# Side-chain changes in a minibinder against Thoeris protein ThsB

The target was ThsB, a TIR-like domain protein of the bacterial Thoeris antiphage defence system. The site comprised a largely helical surface and a neighbouring patch of loops.

Target sequence: MADKKTVFIAFAMEDERDRDLFVGQRLNSRTPYEYTDMSVKEPYETQWKERVLARVRRSHGVIALISPSTVQAEGQLWEIECAVEEGKPLLGIFIKEQRIKPAVMGSAPCVAWTWKAVEDFIDGL

Starting binder, 64 residues: LPKEPVLDFFNGLLENRDDPEKVRQFLEVVRRVFYSPEEIRRYLPGEGRFEEVERLLEAYDRAQ

The predicted pose of the binder on its target:
């Protein structure tokens, strides 16, 4: 019937704690889905950009966890760029008090961190 | 950490308190995310919720 959806999470390493809570909220979900990400963000390794692109390309959608750290998070910014270039459904979630949408998000929405917003995004994939 | 997502998370834990495997899964997240019970208390004012979470966490720690 419904295929299991895979959602790529783009986050800055400084925000790993917020990311862990965000993923943990899945325990409240009645809808099966998986999160994926690049668990090791090593921009010095060759081909890391292609590895990210391949994983984003296979994902059904991308959620970017936005914080003041995002502006300098090269890995996260590339992950978002991949989502935009591949035409993947893309949602930004503000995980801190700052409400500055990164330019790399383009026209994709950025909203407050609520379970409703996450559920609505996933349901629409 | 923002208050609403934390509150939603702990409400989920408490709603599942009679399912030991679910409780274990929630508490694994708690151990990764929170530095101390005092931090958790800030998000769970009043009504006995923090105390119930604290009991569950203590039992989890004993089972390690």
């Amino acid at each position: 019937m419904a295929d299991k959806k895979t959602v790529f999470i783009a986050f800055a390493m400084e925000d790993e704690r917020d990311r862990d809570l965000f993923v943990g909220q899945r325990l409240n979900s009645r809808t099966p889905y998986e999160y994926t990400d690049m668990s090791v963000k090593e921009p010095y390794e060759t081909q890391w950009k292609e590895r990210v692109l391949a994983r984003v390309r296979r994902s059904h959608g991308v959620i970017a966890l936005i914080s003041p750290s995002t502006v300098q998070a090269e890995g996260q910014l590339w992950e978002i760029e991949c989502a935009v270039e591949e035409g993947k459904p893309l949602l930004g979630i503000f995980i801190k008090e700052q409400r500055i949408k990164p330019a790399v998000m383009g026209s994709a929405p950025c909203v407050a961190w609520t379970w409703k917003a996450v559920e609505d995004f996933i349901d629409g994939l | 950490l923002p208050k609403e997502p934390v509150l939603d998370f702990f409400n989920g834990l408490l709603e599942n308190r009679d399912d030991p495997e679910k409780v274990r899964q929630f508490l694994e997240v708690v151990r990764r995310v929170f530095y101390s019970p005092e931090e958790i208390r800030r998000y769970l004012p009043g009504e006995g919720r923090f105390e119930e979470v604290e009991r569950l966490l203590e039992a989890y720690d004993r089972a390690q």

All structures and binding outcomes came from computation, and none was measured. In the starting model, the binder's first two helices lay against target L21, G24, L27 and N28, its N-terminal region reached target W113, and its E39 paired with target R17. Each variant was compared with the baseline, the best design up to that point.

## The helical face and its borders

Binder V33 packed against target D20 and L21, and its backbone hydrogen-bonded to target R17. The change V33F underperformed by a wide margin in silico. The variant could not be placed on the target with confidence, which suggested that an aromatic ring was too bulky here.

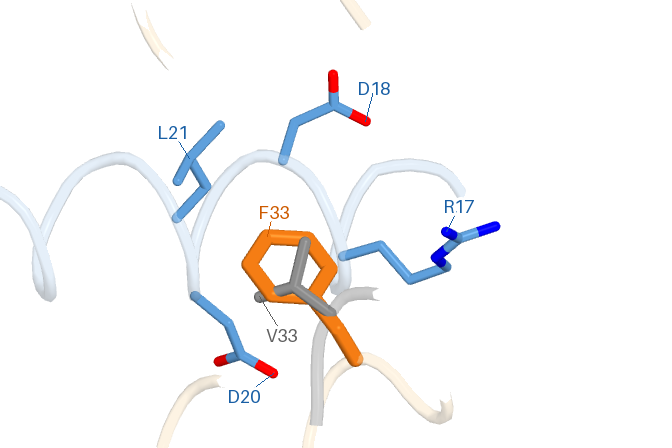
V33F is shown with target R17, D18, D20 and L21, with the old side chain in gray, the new one in orange and target residues in blue. Throughout, dashed lines are the polar contacts of just the one model drawn; a bond that most other predictions lack is treated as absent in the text.

V33L put a different side chain against the same target residues. Predicted binding was essentially unchanged, and the baseline kept valine. Leucine preserved the contacts and also packed against target R17, while binder Y35 lost its contact with that arginine. The position apparently tolerated a modestly larger aliphatic group.

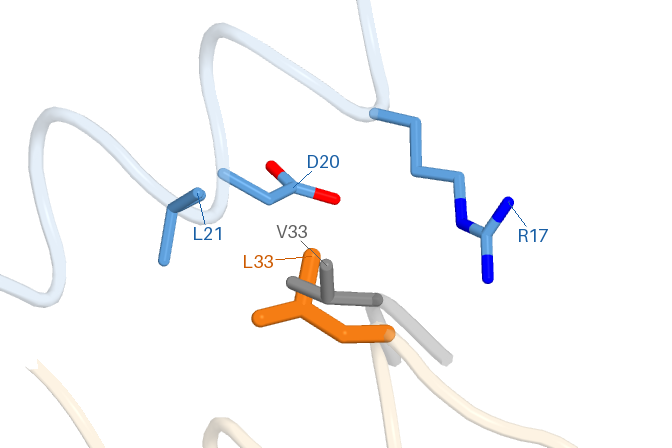
V33L is shown beside target R17, D20 and L21.

G12S added a side chain where the binder's first helix only grazed target N28. The variant performed much like the baseline in silico and was not kept. Serine hydrogen-bonded to and packed against N28, but binder F26 lost its contact there, so gain and loss may have cancelled.

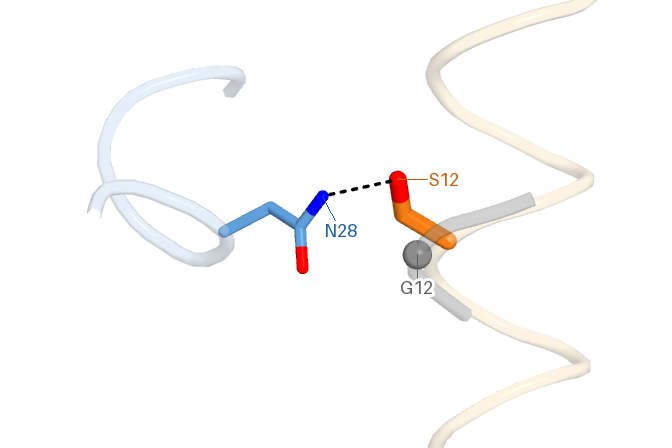
G12S is shown with target N28.

Binder F34, in the loop after the second helix, made only glancing contact with target R17. With F34Y, predicted binding was weaker. Tyrosine remained just as peripheral. Elsewhere, binder R32 gained a salt bridge to target D20 and binder P2 reached target I95, while binder L1 lost target R17. These shifts offered no clear explanation.

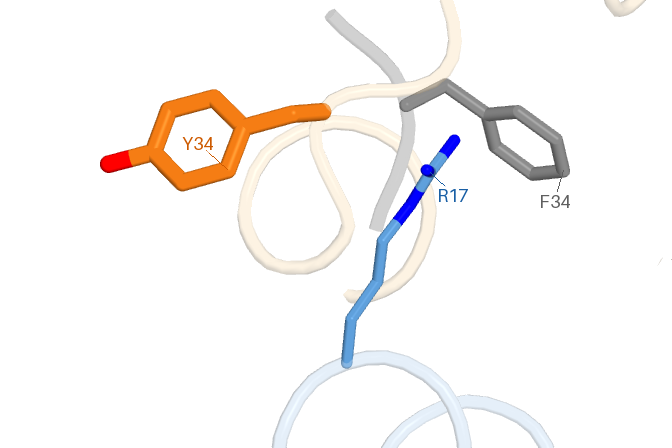
F34Y is shown near target R17.

V6A shortened a first-helix side chain that brushed target L21. Predicted binding stayed about level, and valine was retained. Alanine brushed L21 too, suggesting that valine's extra methyl groups contributed little.

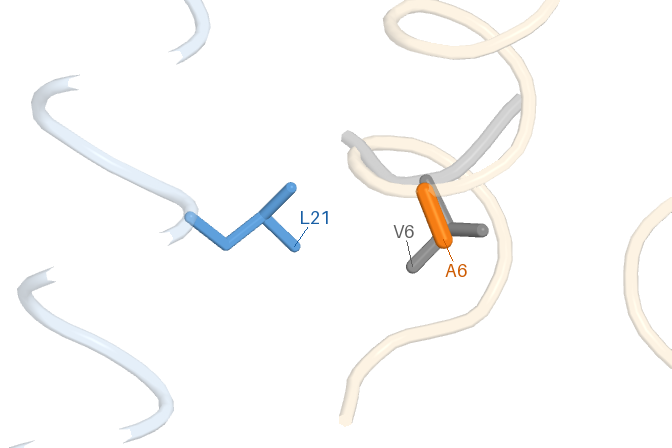
V6A is shown with target L21.

The next variant combined E4K and F34L, at binder residues that had lightly touched target T114 and R17, respectively. It was predicted to bind more weakly. Neither new side chain held a target contact, and binder Y35 lost target R17, although the backbone of binder P5 gained a hydrogen bond to target Q25. The decline could not be assigned to either change alone.

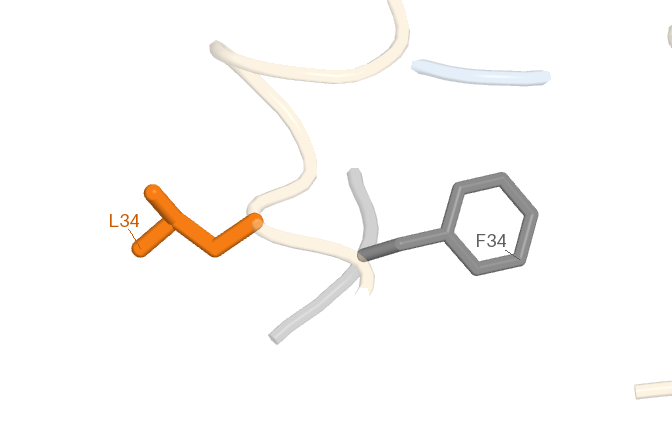
F34L is shown with the old binder laid onto the new pose and no target residue close enough to be drawn.

E39F replaced the glutamate in the binder's third helix that formed a salt bridge with target R17. This variant underperformed in silico. Phenylalanine packed against the arginine, but a neutral ring probably could not make up for the lost charge pairing.

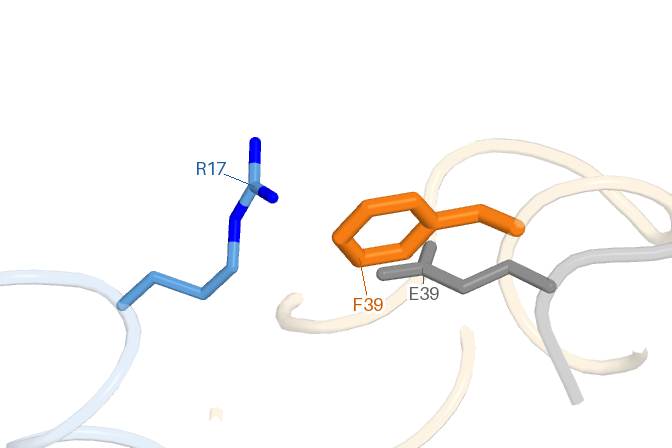
E39F is shown with target R17.

## The target's loop patch

Binder P2 rested against target W113. With P2L, predicted binding was improved, and the variant became the baseline. Leucine packed instead against target I95, K96 and E97. Its longer reach likely let it cover the isoleucine and the nonpolar portions of the charged residues.

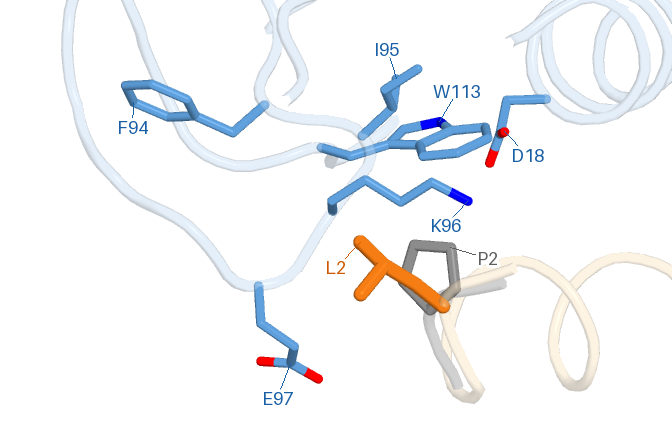
P2L is shown among target D18, F94, I95, K96, E97 and W113.

L2M exchanged that leucine, with its contacts along the target loop, for an unbranched side chain. Predicted binding hardly moved, so leucine stayed. Methionine kept target I95 and K96 but not E97, and binder R32 gained packing against target D20. Either aliphatic side chain seemed to suit the patch.

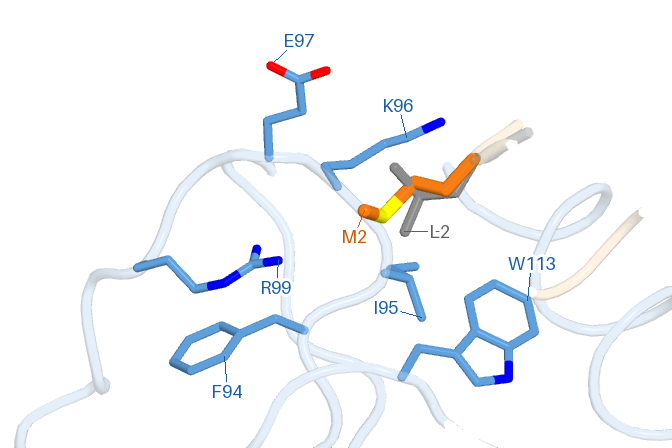
L2M is shown with target F94, I95, K96, E97, R99 and W113.

L2F and E39P together altered the binder's contact with target I95, K96 and E97 and its salt-bridge partner for target R17. Predicted binding was sharply reduced. Phenylalanine kept the loop contacts, and binder F9 gained target Q25, but proline made no lasting contact and binder Y35 lost target R17. Loss of the salt bridge, perhaps with proline distorting the helix, was a plausible cause, although L2F was never tested alone.

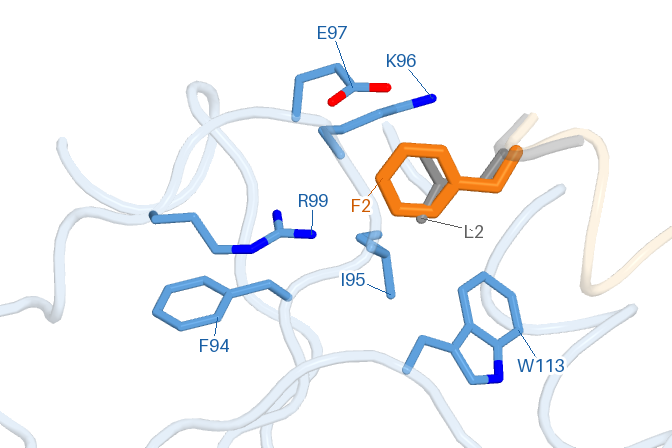
L2F is shown with target F94, I95, K96, E97, R99 and W113.

## Around target N28 and R17

D8E and G46D were introduced together. In the baseline, binder D8 skimmed target Q25 and N28, and binder G46 had no persistent target contact. The variant outperformed the baseline in silico, and both changes were carried forward. The backbone of E8 hydrogen-bonded to target N28, as that of D8 had in the starting model, while D46 remained off the interface. Restoring that bond may have helped, but neither change was isolated.

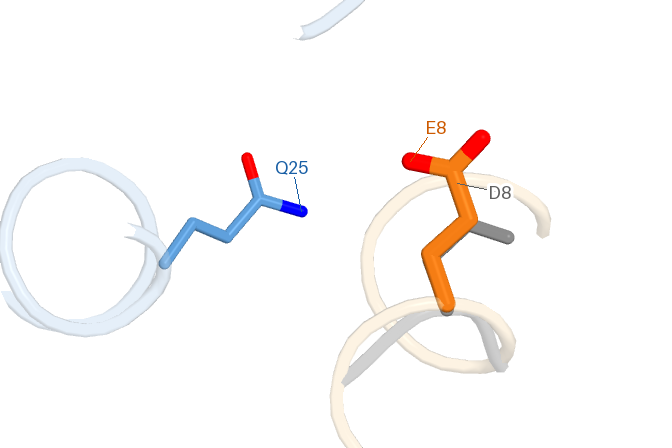
D8E is shown with target Q25.

F34W enlarged the binder ring that lay at the fringe of target R17. Predicted binding was reduced. Tryptophan only grazed target R17 and L21, and binder Y35 lost its packing on R17. Every variant that replaced F34 had fared worse, so phenylalanine may have supported the local binder structure.

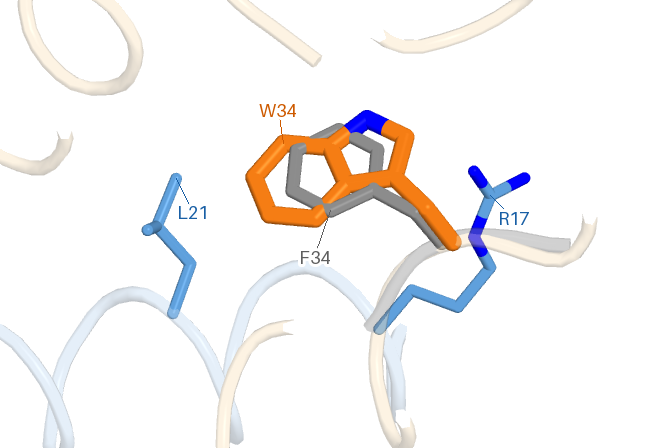
F34W is shown near target R17 and L21.

E39R reversed the charge of the binder residue paired with target R17. The variant was predicted to bind far more weakly. The new arginine held no target contact, and binder Y35 also lost R17. Losing the salt bridge, probably compounded by repulsion between like charges, fitted the earlier results at this position.

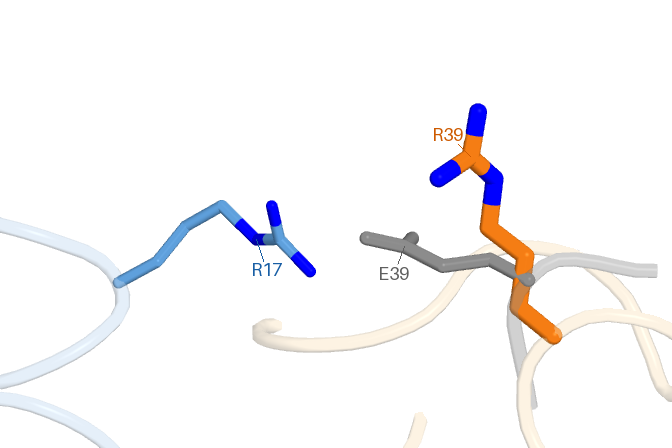
E39R is shown with target R17.

E8A and V29L changed the binder residues that made a backbone hydrogen bond to target N28 and packed on target G24, respectively. Together they gave weaker predicted binding. Alanine scarcely reached N28, and although leucine still lay on G24, binder F9 lost target G24 and binder V33 lost target L21. The larger leucine may have pushed the helices apart, but its effect could not be separated from that of E8A.

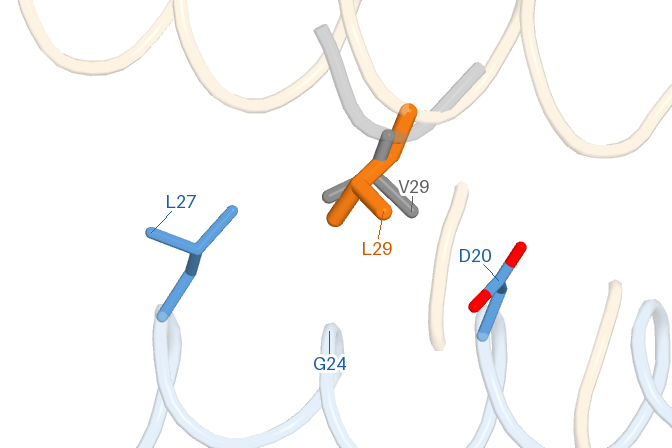
V29L is shown with target D20, G24 and L27.

## The binder's N-terminus

In the baseline, binder L1 packed against target R17 and D18. Shortening it with L1V reduced predicted binding. Valine contacted target D18 and L21 instead, and its short, branched side chain may have fitted that surface poorly.

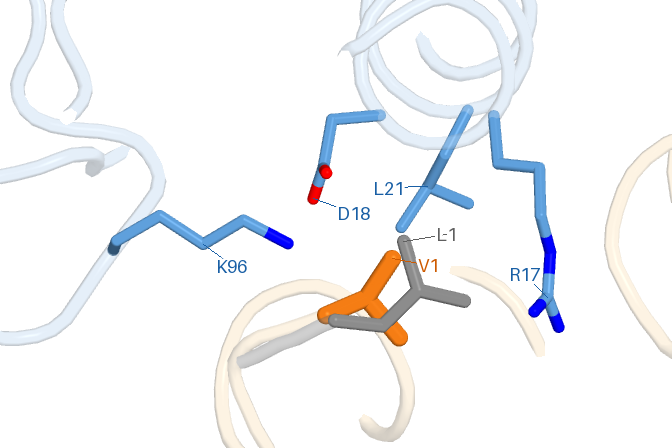
L1V is shown with target R17, D18, L21 and K96.

L1M placed a longer side chain at the same contact with target R17 and D18. This variant was predicted to bind more tightly and became the baseline. Methionine touched target D18 and L21, just as valine had, so the contact partners did not explain the difference. Its length and flexibility may have allowed a closer fit.

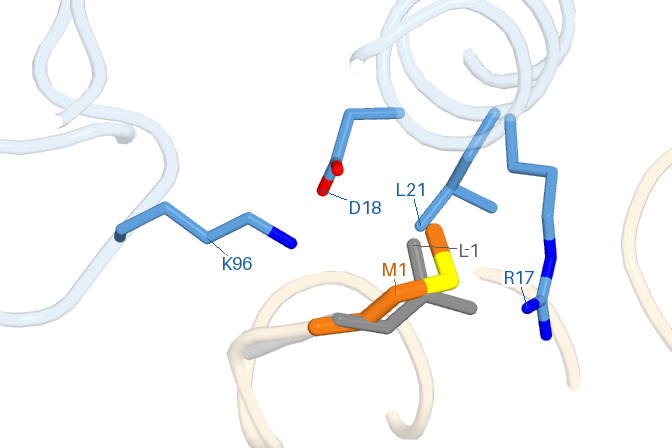
L1M is shown with target R17, D18, L21 and K96.

## The resulting interface

The best design carried L1M, P2L, D8E and G46D. Its predicted binding was far stronger than that of the starting binder, and its interface was modelled with confidence.

Final sequence: MLKEPVLEFFNGLLENRDDPEKVRQFLEVVRRVFYSPEEIRRYLPDEGRFEEVERLLEAYDRAQ

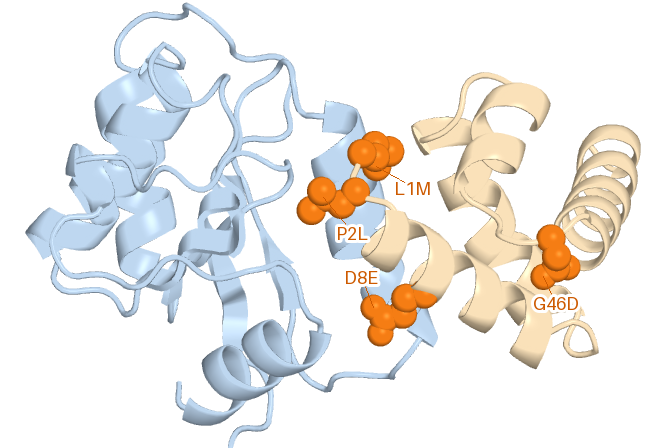
The whole final complex is shown with the target in pale blue, the binder in pale orange and the side chains that differ from the start as orange spheres.

The predictions favored methionine at binder position 1, against target D18 and L21, and leucine or methionine at position 2, against the target loop around I95. They favored glutamate at binder position 39 to pair with target R17, valine or leucine at 33, and phenylalanine at 34. Binder E8 and D46 were supported only as a pair, while positions 6 and 12 tolerated the small changes tried.

The rest of the modelled interface came from binder P5 on target W113 and Q25, binder F9 and V29 over target G24, binder K22, Q25 and F26 around target L27, and binder Y35 on target R17. Of these, only V29 was varied, and never alone. The predictions argued most strongly against an aromatic ring at binder position 33 and against losing or reversing the negative charge at 39. They also disfavored valine at position 1 and the replacements tried for F34.